The target is acylphosphatase: MKSCVHVIITGRVQGVWFRASTKQKAKQLKLDGWVRNNPDGNVEAVFEGDESLIKEMLKWCHSGPPLAKVTNVEVNYEEPSNGFDGFFIK

The starting design is a 90-residue minibinder: SPQEKIVERIKNQLENVVQNNSSLDDKHAKLLDIAEKAQKAGDEKLKNRAFKEIRKVIHLVEDKKMREYLKGMFLREFGEEAYEDVLGGD

Folding the sequences together gives this model.
């Protein structure tokens, strides 16, 4: 079953290679979408793909790479767009 | 040609990243994207240049655990042979 989630990750999450780590993990889970650093210090992402693999991705987002300190992961489910071709850092 | 335009765009992106005073995290994220695009385009010289720049960024990371993490990420994404080529005679 295909799902799409919009995610806001809060904590010590910029400057710690969160975006690169997210891209690698998303590619391993065959998820499409993107990740970016927001001006407010948060990391924003969209994951689109198989719902069970999105759940694994979200579980990973609660930890992130070694230097990250994640304090919150806000998740909003959206309608699948089918408009993504791969996973990108914005 | 379309191929030549794609390669020229990637080359310009690489030059911009190399000359920019952005953070190591931001440089690394952009260089990964550039390396992937160069690999998809089949331009071996541009790809290897992007790999060398990624290696430079990884070596500048002060935290030892993060350096090892990023080296592991490179190996998983591009393979051990690619890392060997960018190390030179070290």
């Amino acid at each position: 079953m295909k799902s799409c989630v919009h995610v806001i990750i809060t904590g010590r999450v910029q400057g710690v290679w969160f975006r690169a780590s997210t891209k690698q993990k998303a590619k391993q889970l065959k998820l499409d979408g993107w990740v970016r650093n927001n001006p407010d210090g948060n990391v924003e992402a969209v994951f689109e793909g198989d719902e069970s693999l999105i759940k694994e991705m979200l579980k990973w987002c609660h930890s992130g790479p070694p230097l990250a300190k994640v304090t919150n992961v806000e998740v909003n489910y959206e309608e699948p767009s089918n408009g993504f071709d791969g996973f990108f850092i914005k | 040609s379309p191929q030549e335009k794609i390669v020229e765009r990637i080359k310009n992106q690489l030059e911009n990243v190399v000359q920019n005073n952005s953070s190591l995290d931001d440089k690394h994220a952009k260089l990964l994207d550039i390396a992937e695009k160069a690999q998809k385009a089949g331009d071996e010289k541009l790809k290897n240049r992007a790999f060398k720049e990624i290696r430079k960024v990884i070596h500048l990371v002060e935290d030892k655990k993060m350096r090892e993490y990023l080296k592991g990420m490179f190996l998983r994404e591009f393979g051990e042979e690619a890392y060997e080529d960018v190390l030179g005679g070290d």

The target's site runs from a loop bearing Gly15, Val16 and Trp17 into a helix presenting Arg19, Ala20, Ser21, Lys23, Gln24 and Lys27, with Pro65, Pro66, Leu67 and Ile89 nearby. The binder meets it mainly with its second and fourth helices. All structures and binding outcomes here are computed predictions, not measurements. Each step swaps binder residues in the running best, initially the starting design.

A colleague thinks leucine 32 to valine, with tyrosine 69 to isoleucine, weakens binding. Is that so?

Result: Yes, predicted binding is weaker. The shorter Val32 loses the target's Ala20 and only grazes its Lys23. Ile69, lacking tyrosine's ring and hydroxyl, keeps the target's Pro66 but gives up Pro65 and the hydrogen bond to Ser21. Either loss could be responsible.

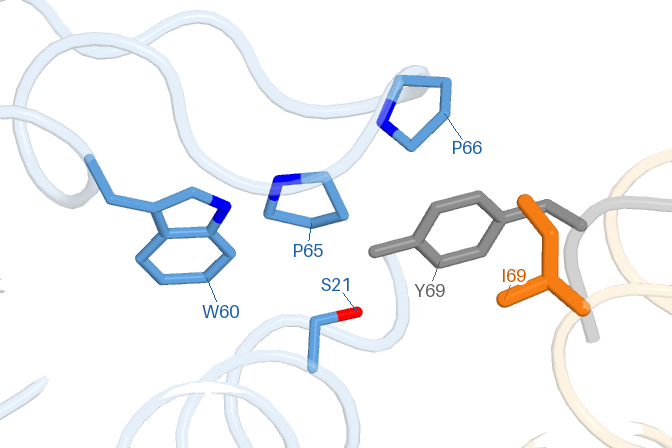
Tyrosine 69 to isoleucine, with the old side chain gray, the new one orange, and the target's Ser21, Pro65 and Pro66 blue. In every panel, a dashed line is a polar contact in that particular model; a bond that most other predictions lack is treated as absent in the text.

Briefly: valine 7 to isoleucine, and binding?

Result: Little predicted effect. Neither side chain, on the binder's first helix, makes lasting contact with the target, so Val7 stays.

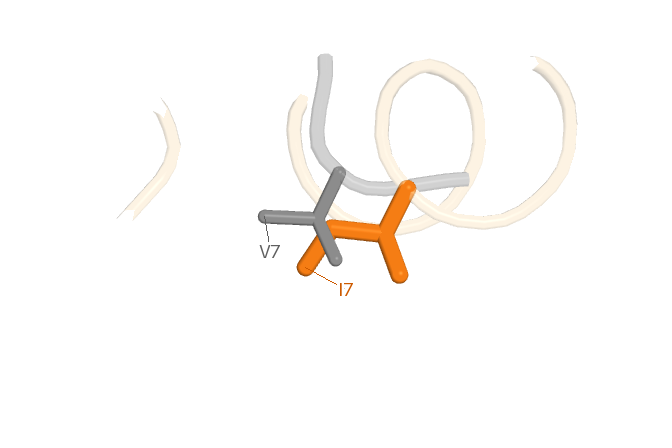
Valine 7 to isoleucine, with no target residue near enough to draw.

Suppose we change methionine 66 to glutamate. What happens to binding?

Result: Predicted binding rises sharply, and this becomes the running best. Met66, on the fourth helix, lies against the target's Trp17, Pro66 and Leu67. Glutamate keeps Leu67 and hydrogen-bonds to Trp17, whose ring NH is a natural partner for a carboxylate. The binder's Asp33 also gains a salt bridge to the target's Lys23. These polar gains seem to outweigh some lost nonpolar contact.

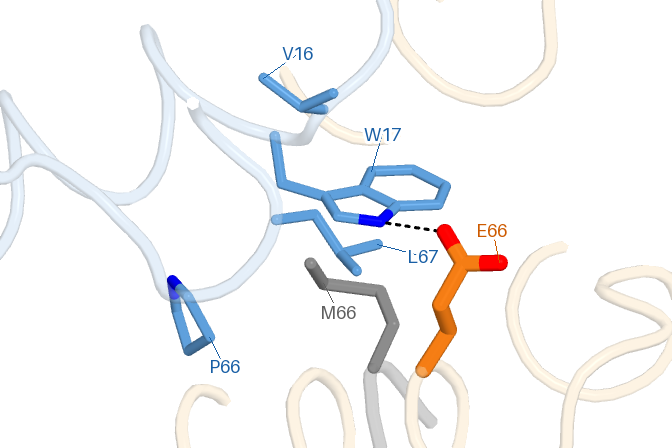
Methionine 66 to glutamate, beside the target's Trp17, Pro66 and Leu67.

Does aspartate 25 to histidine make the binder stick better?

Result: No, modelled binding is worse. Asp25, on the second helix, hydrogen-bonds to the backbone of the target's Trp17 and forms a salt bridge with its Arg19. Histidine bonds to the target's Gly15 backbone instead and loses the bridge, suggesting that a small acid suits this spot.

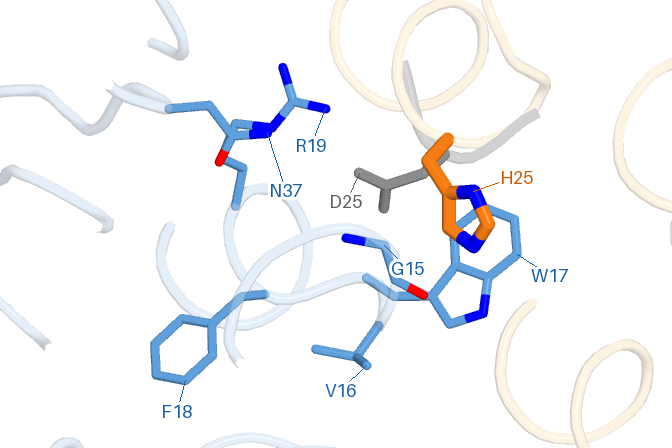
Aspartate 25 to histidine, near the target's Gly15, Trp17 and Arg19.

Is my colleague right that histidine 28 to phenylalanine, with aspartate 33 to asparagine, binds more poorly?

Result: No, it is predicted to bind more strongly, and both swaps carry forward. His28 touches the target's Trp17; the more hydrophobic phenylalanine reaches its Ala20 too. Asn33 trades the salt bridge for hydrogen bonds to the target's Lys23 and Ile89 backbone. This step cannot divide the credit.

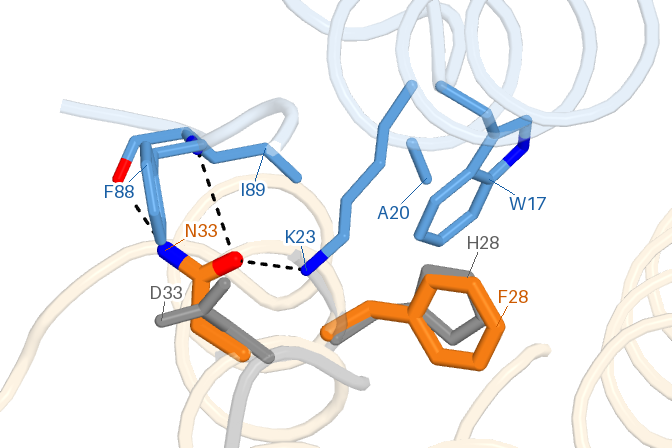
Histidine 28 to phenylalanine and aspartate 33 to asparagine, with the target's Trp17, Ala20, Lys23 and Ile89.

What about aspartate 25 to tyrosine, with leucine 32 to glutamine?

Result: Predicted binding suffers badly. Like histidine, Tyr25 bonds to the target's Gly15 backbone and forfeits the bridge to its Arg19. Gln32 still touches the target's Ala20, but sets a polar group against a methyl. Both may contribute.

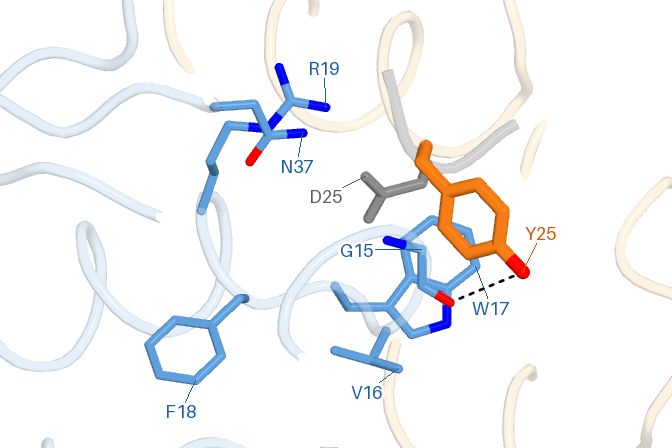
Aspartate 25 to tyrosine, near the target's Gly15, Trp17 and Arg19.

If we introduce aspartate 25 to glutamate and aspartate 26 to glutamate, where does binding go?

Result: Far down, in the prediction. Both aspartates form salt bridges with the target's Arg19, and neither glutamate does, although Glu25 bonds to the backbone of its Gly15, Trp17 and Phe18. The charges are unchanged, so the extra length probably misplaces them.

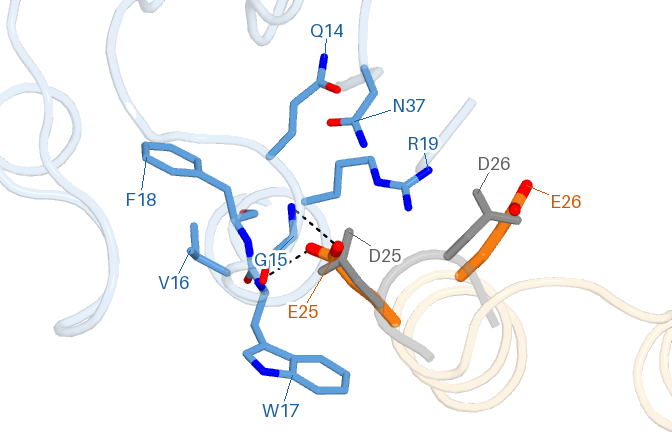
Aspartates 25 and 26 to glutamate, around the target's Gly15, Trp17, Phe18 and Arg19.

Would glutamate 66 to phenylalanine, with arginine 76 to glutamine, tighten the grip?

Result: No, computed binding is much worse. Phe66 adds contact with the target's Trp17 to that with Leu67, but cannot hydrogen-bond as glutamate can. Gln76, on the same helix, keeps arginine's partner, the target's Gln24, and also bonds to its Gln28. The binder's Tyr69 and Met73 lose some contact, but the changes do not clearly explain so large a drop.

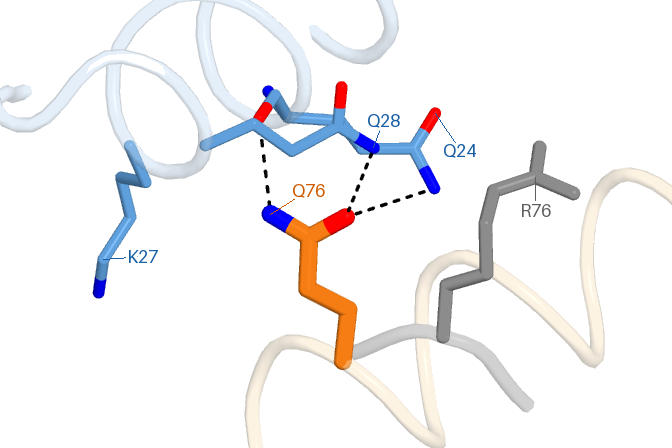
Arginine 76 to glutamine, facing the target's Gln24, Lys27 and Gln28.

My colleague expects alanine 29 to aspartate, with asparagine 33 to tyrosine, to weaken binding. Do you agree?

Result: Predicted binding is comparable, and the running best stands. Asp29 keeps alanine's contacts with the target's Arg19 and Ile89 and adds a salt bridge to the arginine. Tyr33 loses asparagine's hydrogen bonds and merely brushes the target's Lys23. Gain and loss may cancel.

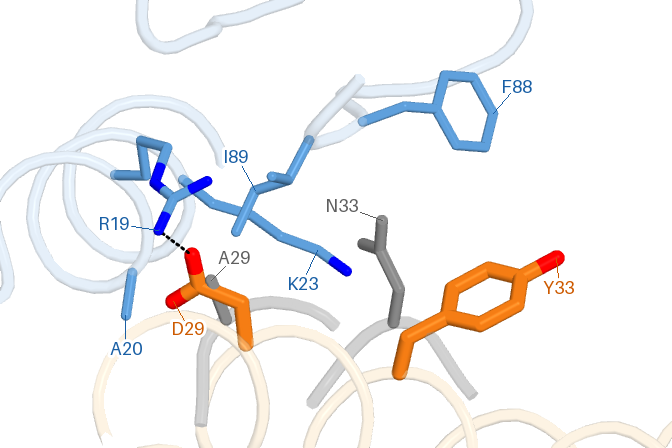
Alanine 29 to aspartate and asparagine 33 to tyrosine, near the target's Arg19, Lys23 and Ile89.

Aspartate 25 to leucine, plus methionine 73 to glutamate?

Result: Predicted binding is severely impaired, and the binder cannot be placed reliably. Leucine cannot reproduce Asp25's polar bonds, while glutamate brings a charge where Met73, on the fourth helix, lies across the target's Ala20, Ser21 and Gln24. Either could be damaging.

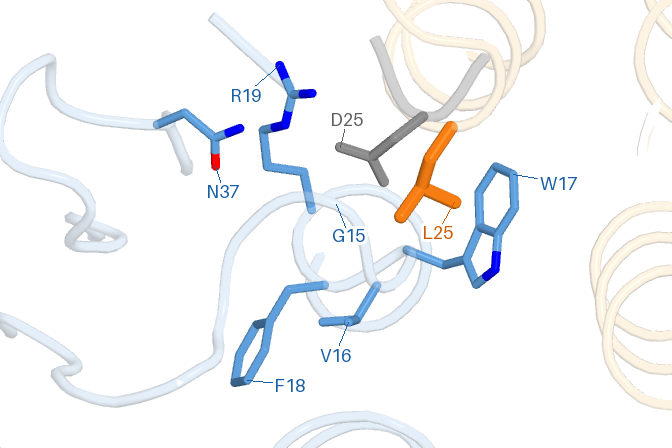
Aspartate 25 to leucine, laid onto the earlier design's pose, near the target's Gly15, Trp17 and Arg19.

Say we make glutamate 66 to serine and arginine 76 to histidine. What follows?

Result: Predicted binding decreases. The short, neutral Ser66 touches the target's Trp17 but loses its Leu67. His76 keeps a hydrogen bond to the target's Gln24 and adds one to Gln28. Again, reaching that residue comes with no net gain, though position 66 could be masking one.

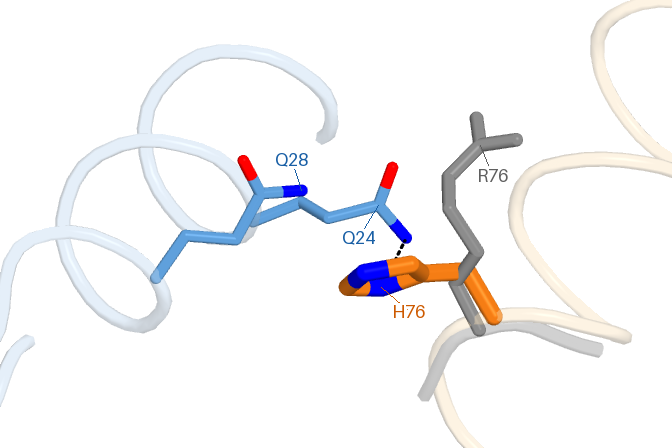
Arginine 76 to histidine, facing the target's Gln24 and Gln28.

Does aspartate 25 to glutamate, on its own, help the binder hold on?

Result: No, modelled binding is worse. This time Glu25 keeps the salt bridge to the target's Arg19, and bonds to the backbone of its Gly15 and Phe18 as well as Trp17. The contacts do not explain the loss; perhaps the longer chain fits this loop less comfortably.

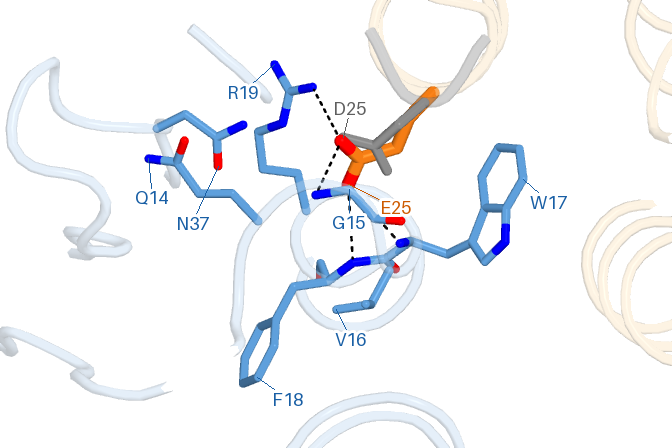
Aspartate 25 to glutamate, near the target's Gly15, Trp17, Phe18 and Arg19.

Is it true, as my colleague says, that alanine 29 to histidine, with asparagine 33 to aspartate, binds less well?

Result: No, predicted binding is stronger, and this becomes the running best. His29 keeps alanine's contact with the target's Ile89, reaches its Ala20 and hydrogen-bonds to its Arg19. Asp33 gives up asparagine's hydrogen bonds and restores the salt bridge to the target's Lys23, which the binder's Glu36 now releases. The gain belongs to the pair.

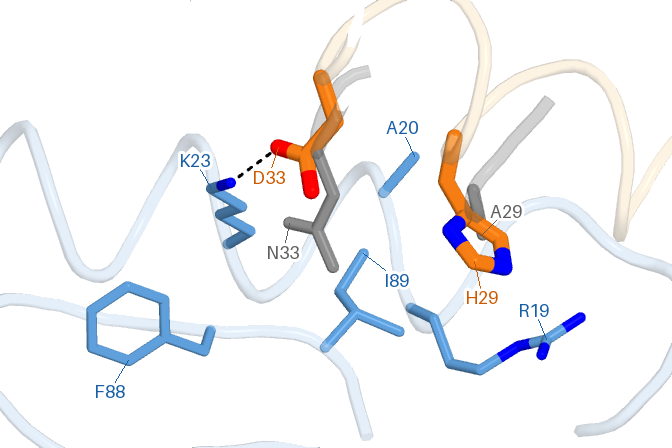
Alanine 29 to histidine and asparagine 33 to aspartate, with the target's Arg19, Ala20, Lys23 and Ile89.

Quickly: glutamate 36 to aspartate, with leucine 70 to arginine?

Result: Predicted binding falls steeply, with no dependable placement on the target. Glu36, on the second helix, pairs with the target's Lys27, which aspartate may struggle to reach. Leu70, on the fourth, rests against the target's Trp17, where a long, charged arginine may fit poorly.

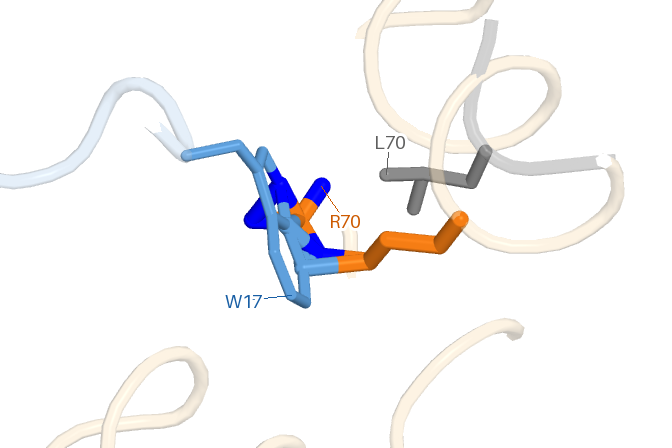
Leucine 70 to arginine, beside the target's Trp17.

Imagine phenylalanine 28 to leucine together with valine 61 to asparagine. How does binding respond?

Result: It is predicted to decrease. Leu28 keeps the target's Trp17 but loses its Ala20, and the polar Asn61, in a binder loop, hardly meets the tryptophan that valine leans on. Both swaps thin the hydrophobic contact, a plausible cause.

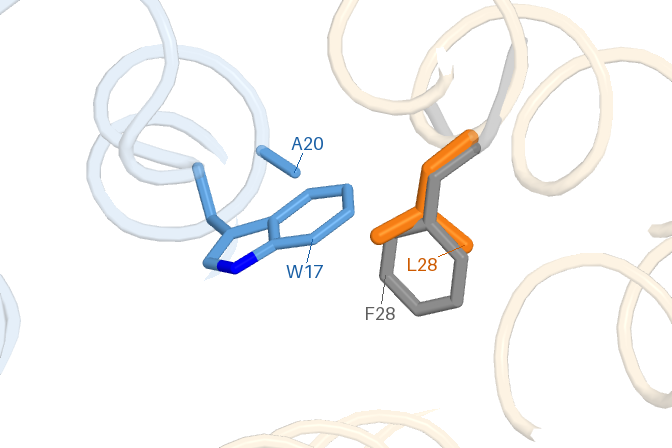
Phenylalanine 28 to leucine, beside the target's Trp17 and Ala20.

Does leucine 70 to phenylalanine give a firmer hold?

Result: No, predicted binding is far worse, and no trustworthy complex emerges. Phenylalanine is hydrophobic too, so its larger, rigid ring probably does not fit leucine's place against the target's Trp17.

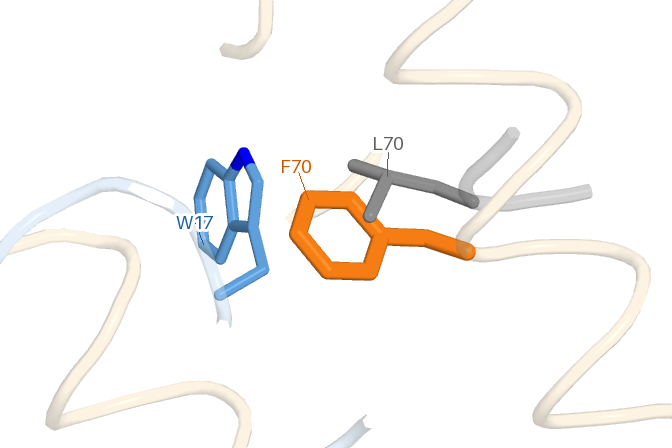
Leucine 70 to phenylalanine, beside the target's Trp17.

My colleague suspects that phenylalanine 28 to leucine, with leucine 70 to asparagine, loosens the complex. Does it?

Result: Yes, predicted binding is much poorer, and the binder's position becomes uncertain. Both original residues touch the target's Trp17. An earlier variant with Leu28 still docked, which casts suspicion on the polar Asn70 without isolating it.

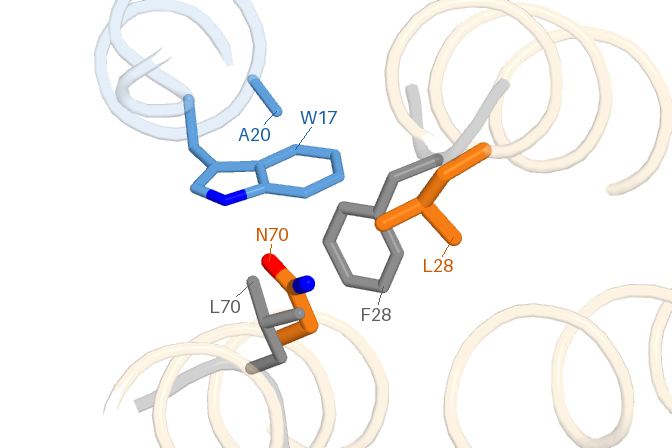
Phenylalanine 28 to leucine and leucine 70 to asparagine, around the target's Trp17 and Ala20.

And aspartate 25 to threonine, with phenylalanine 28 to valine?

Result: Computed binding is heavily impaired, with no convincing arrangement of the partners. Threonine lacks the charge that pairs with the target's Arg19, and valine is probably too small to span its Trp17 and Ala20 as phenylalanine does.

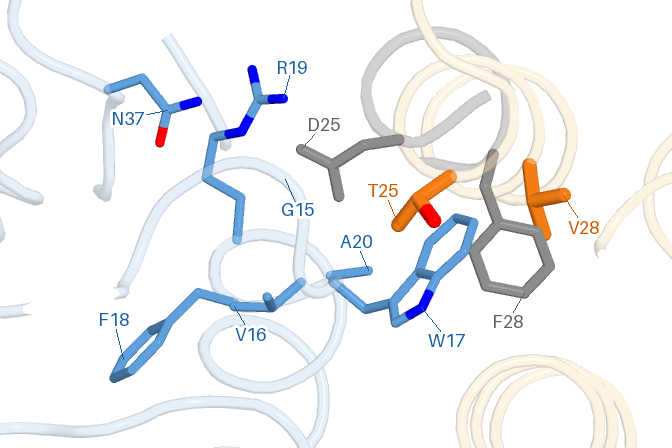
Aspartate 25 to threonine and phenylalanine 28 to valine, laid onto the earlier design's pose, near the target's Trp17, Arg19 and Ala20.

Suppose we change leucine 70 to alanine. What happens to binding?

Result: Predicted binding drops sharply. Alanine still touches the target's Trp17, and the binder's Met73 now does too, but the binder's Glu66 exchanges its hydrogen bond to that residue for one involving backbone. Since both smaller and larger side chains fare badly, position 70 seems to need leucine's particular shape.

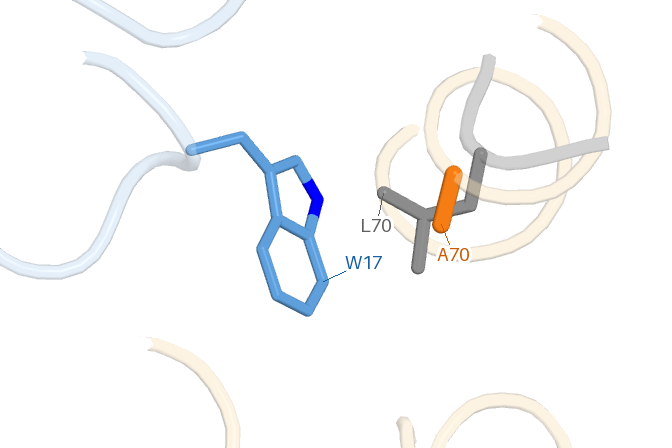
Leucine 70 to alanine, beside the target's Trp17.

The overall best carries histidine 28 to phenylalanine, alanine 29 to histidine and methionine 66 to glutamate, with position 33 back at aspartate. It has a confidently modelled interface and is predicted to bind far better than the start.

Its sequence is: SPQEKIVERIKNQLENVVQNNSSLDDKFHKLLDIAEKAQKAGDEKLKNRAFKEIRKVIHLVEDKKEREYLKGMFLREFGEEAYEDVLGGD

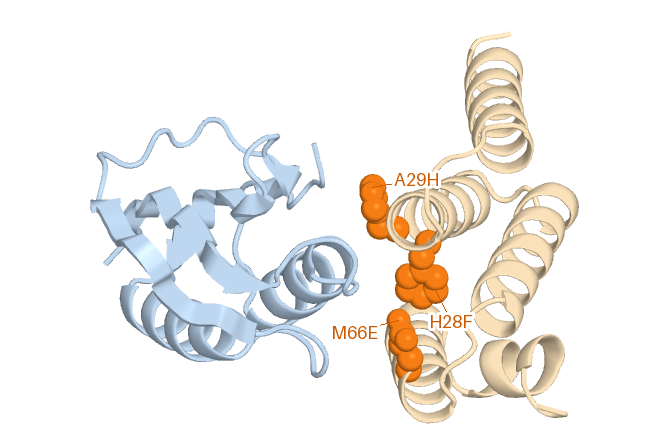
The final complex, with the target pale blue, the binder pale orange and side chains that differ from the start as orange spheres.

So what does this target want? The predictions favor a close-fitting hydrophobic surround for its Trp17, supplied by the binder's Leu24, Phe28, Val61 and especially Leu70, with Glu66 offering a hydrogen bond. Against the target's Arg19, they favor short acids at binder positions 25 and 26, with His29 alongside. The binder's Asp33 pairs with the target's Lys23, and its Glu36 and Glu77 with Lys27. Along the fourth helix, the ring and hydroxyl of Tyr69 serve the target's Pro65, Pro66 and Ser21, while the long side chains of Met73 and Arg76 meet its Gln24, though these binder residues are never tested singly.

The predictions argue against replacing Asp25, even with glutamate, against making position 70 larger, smaller or polar, and, less directly, against shrinking Phe28. Here they favor well-fitted side chains over simply adding contacts.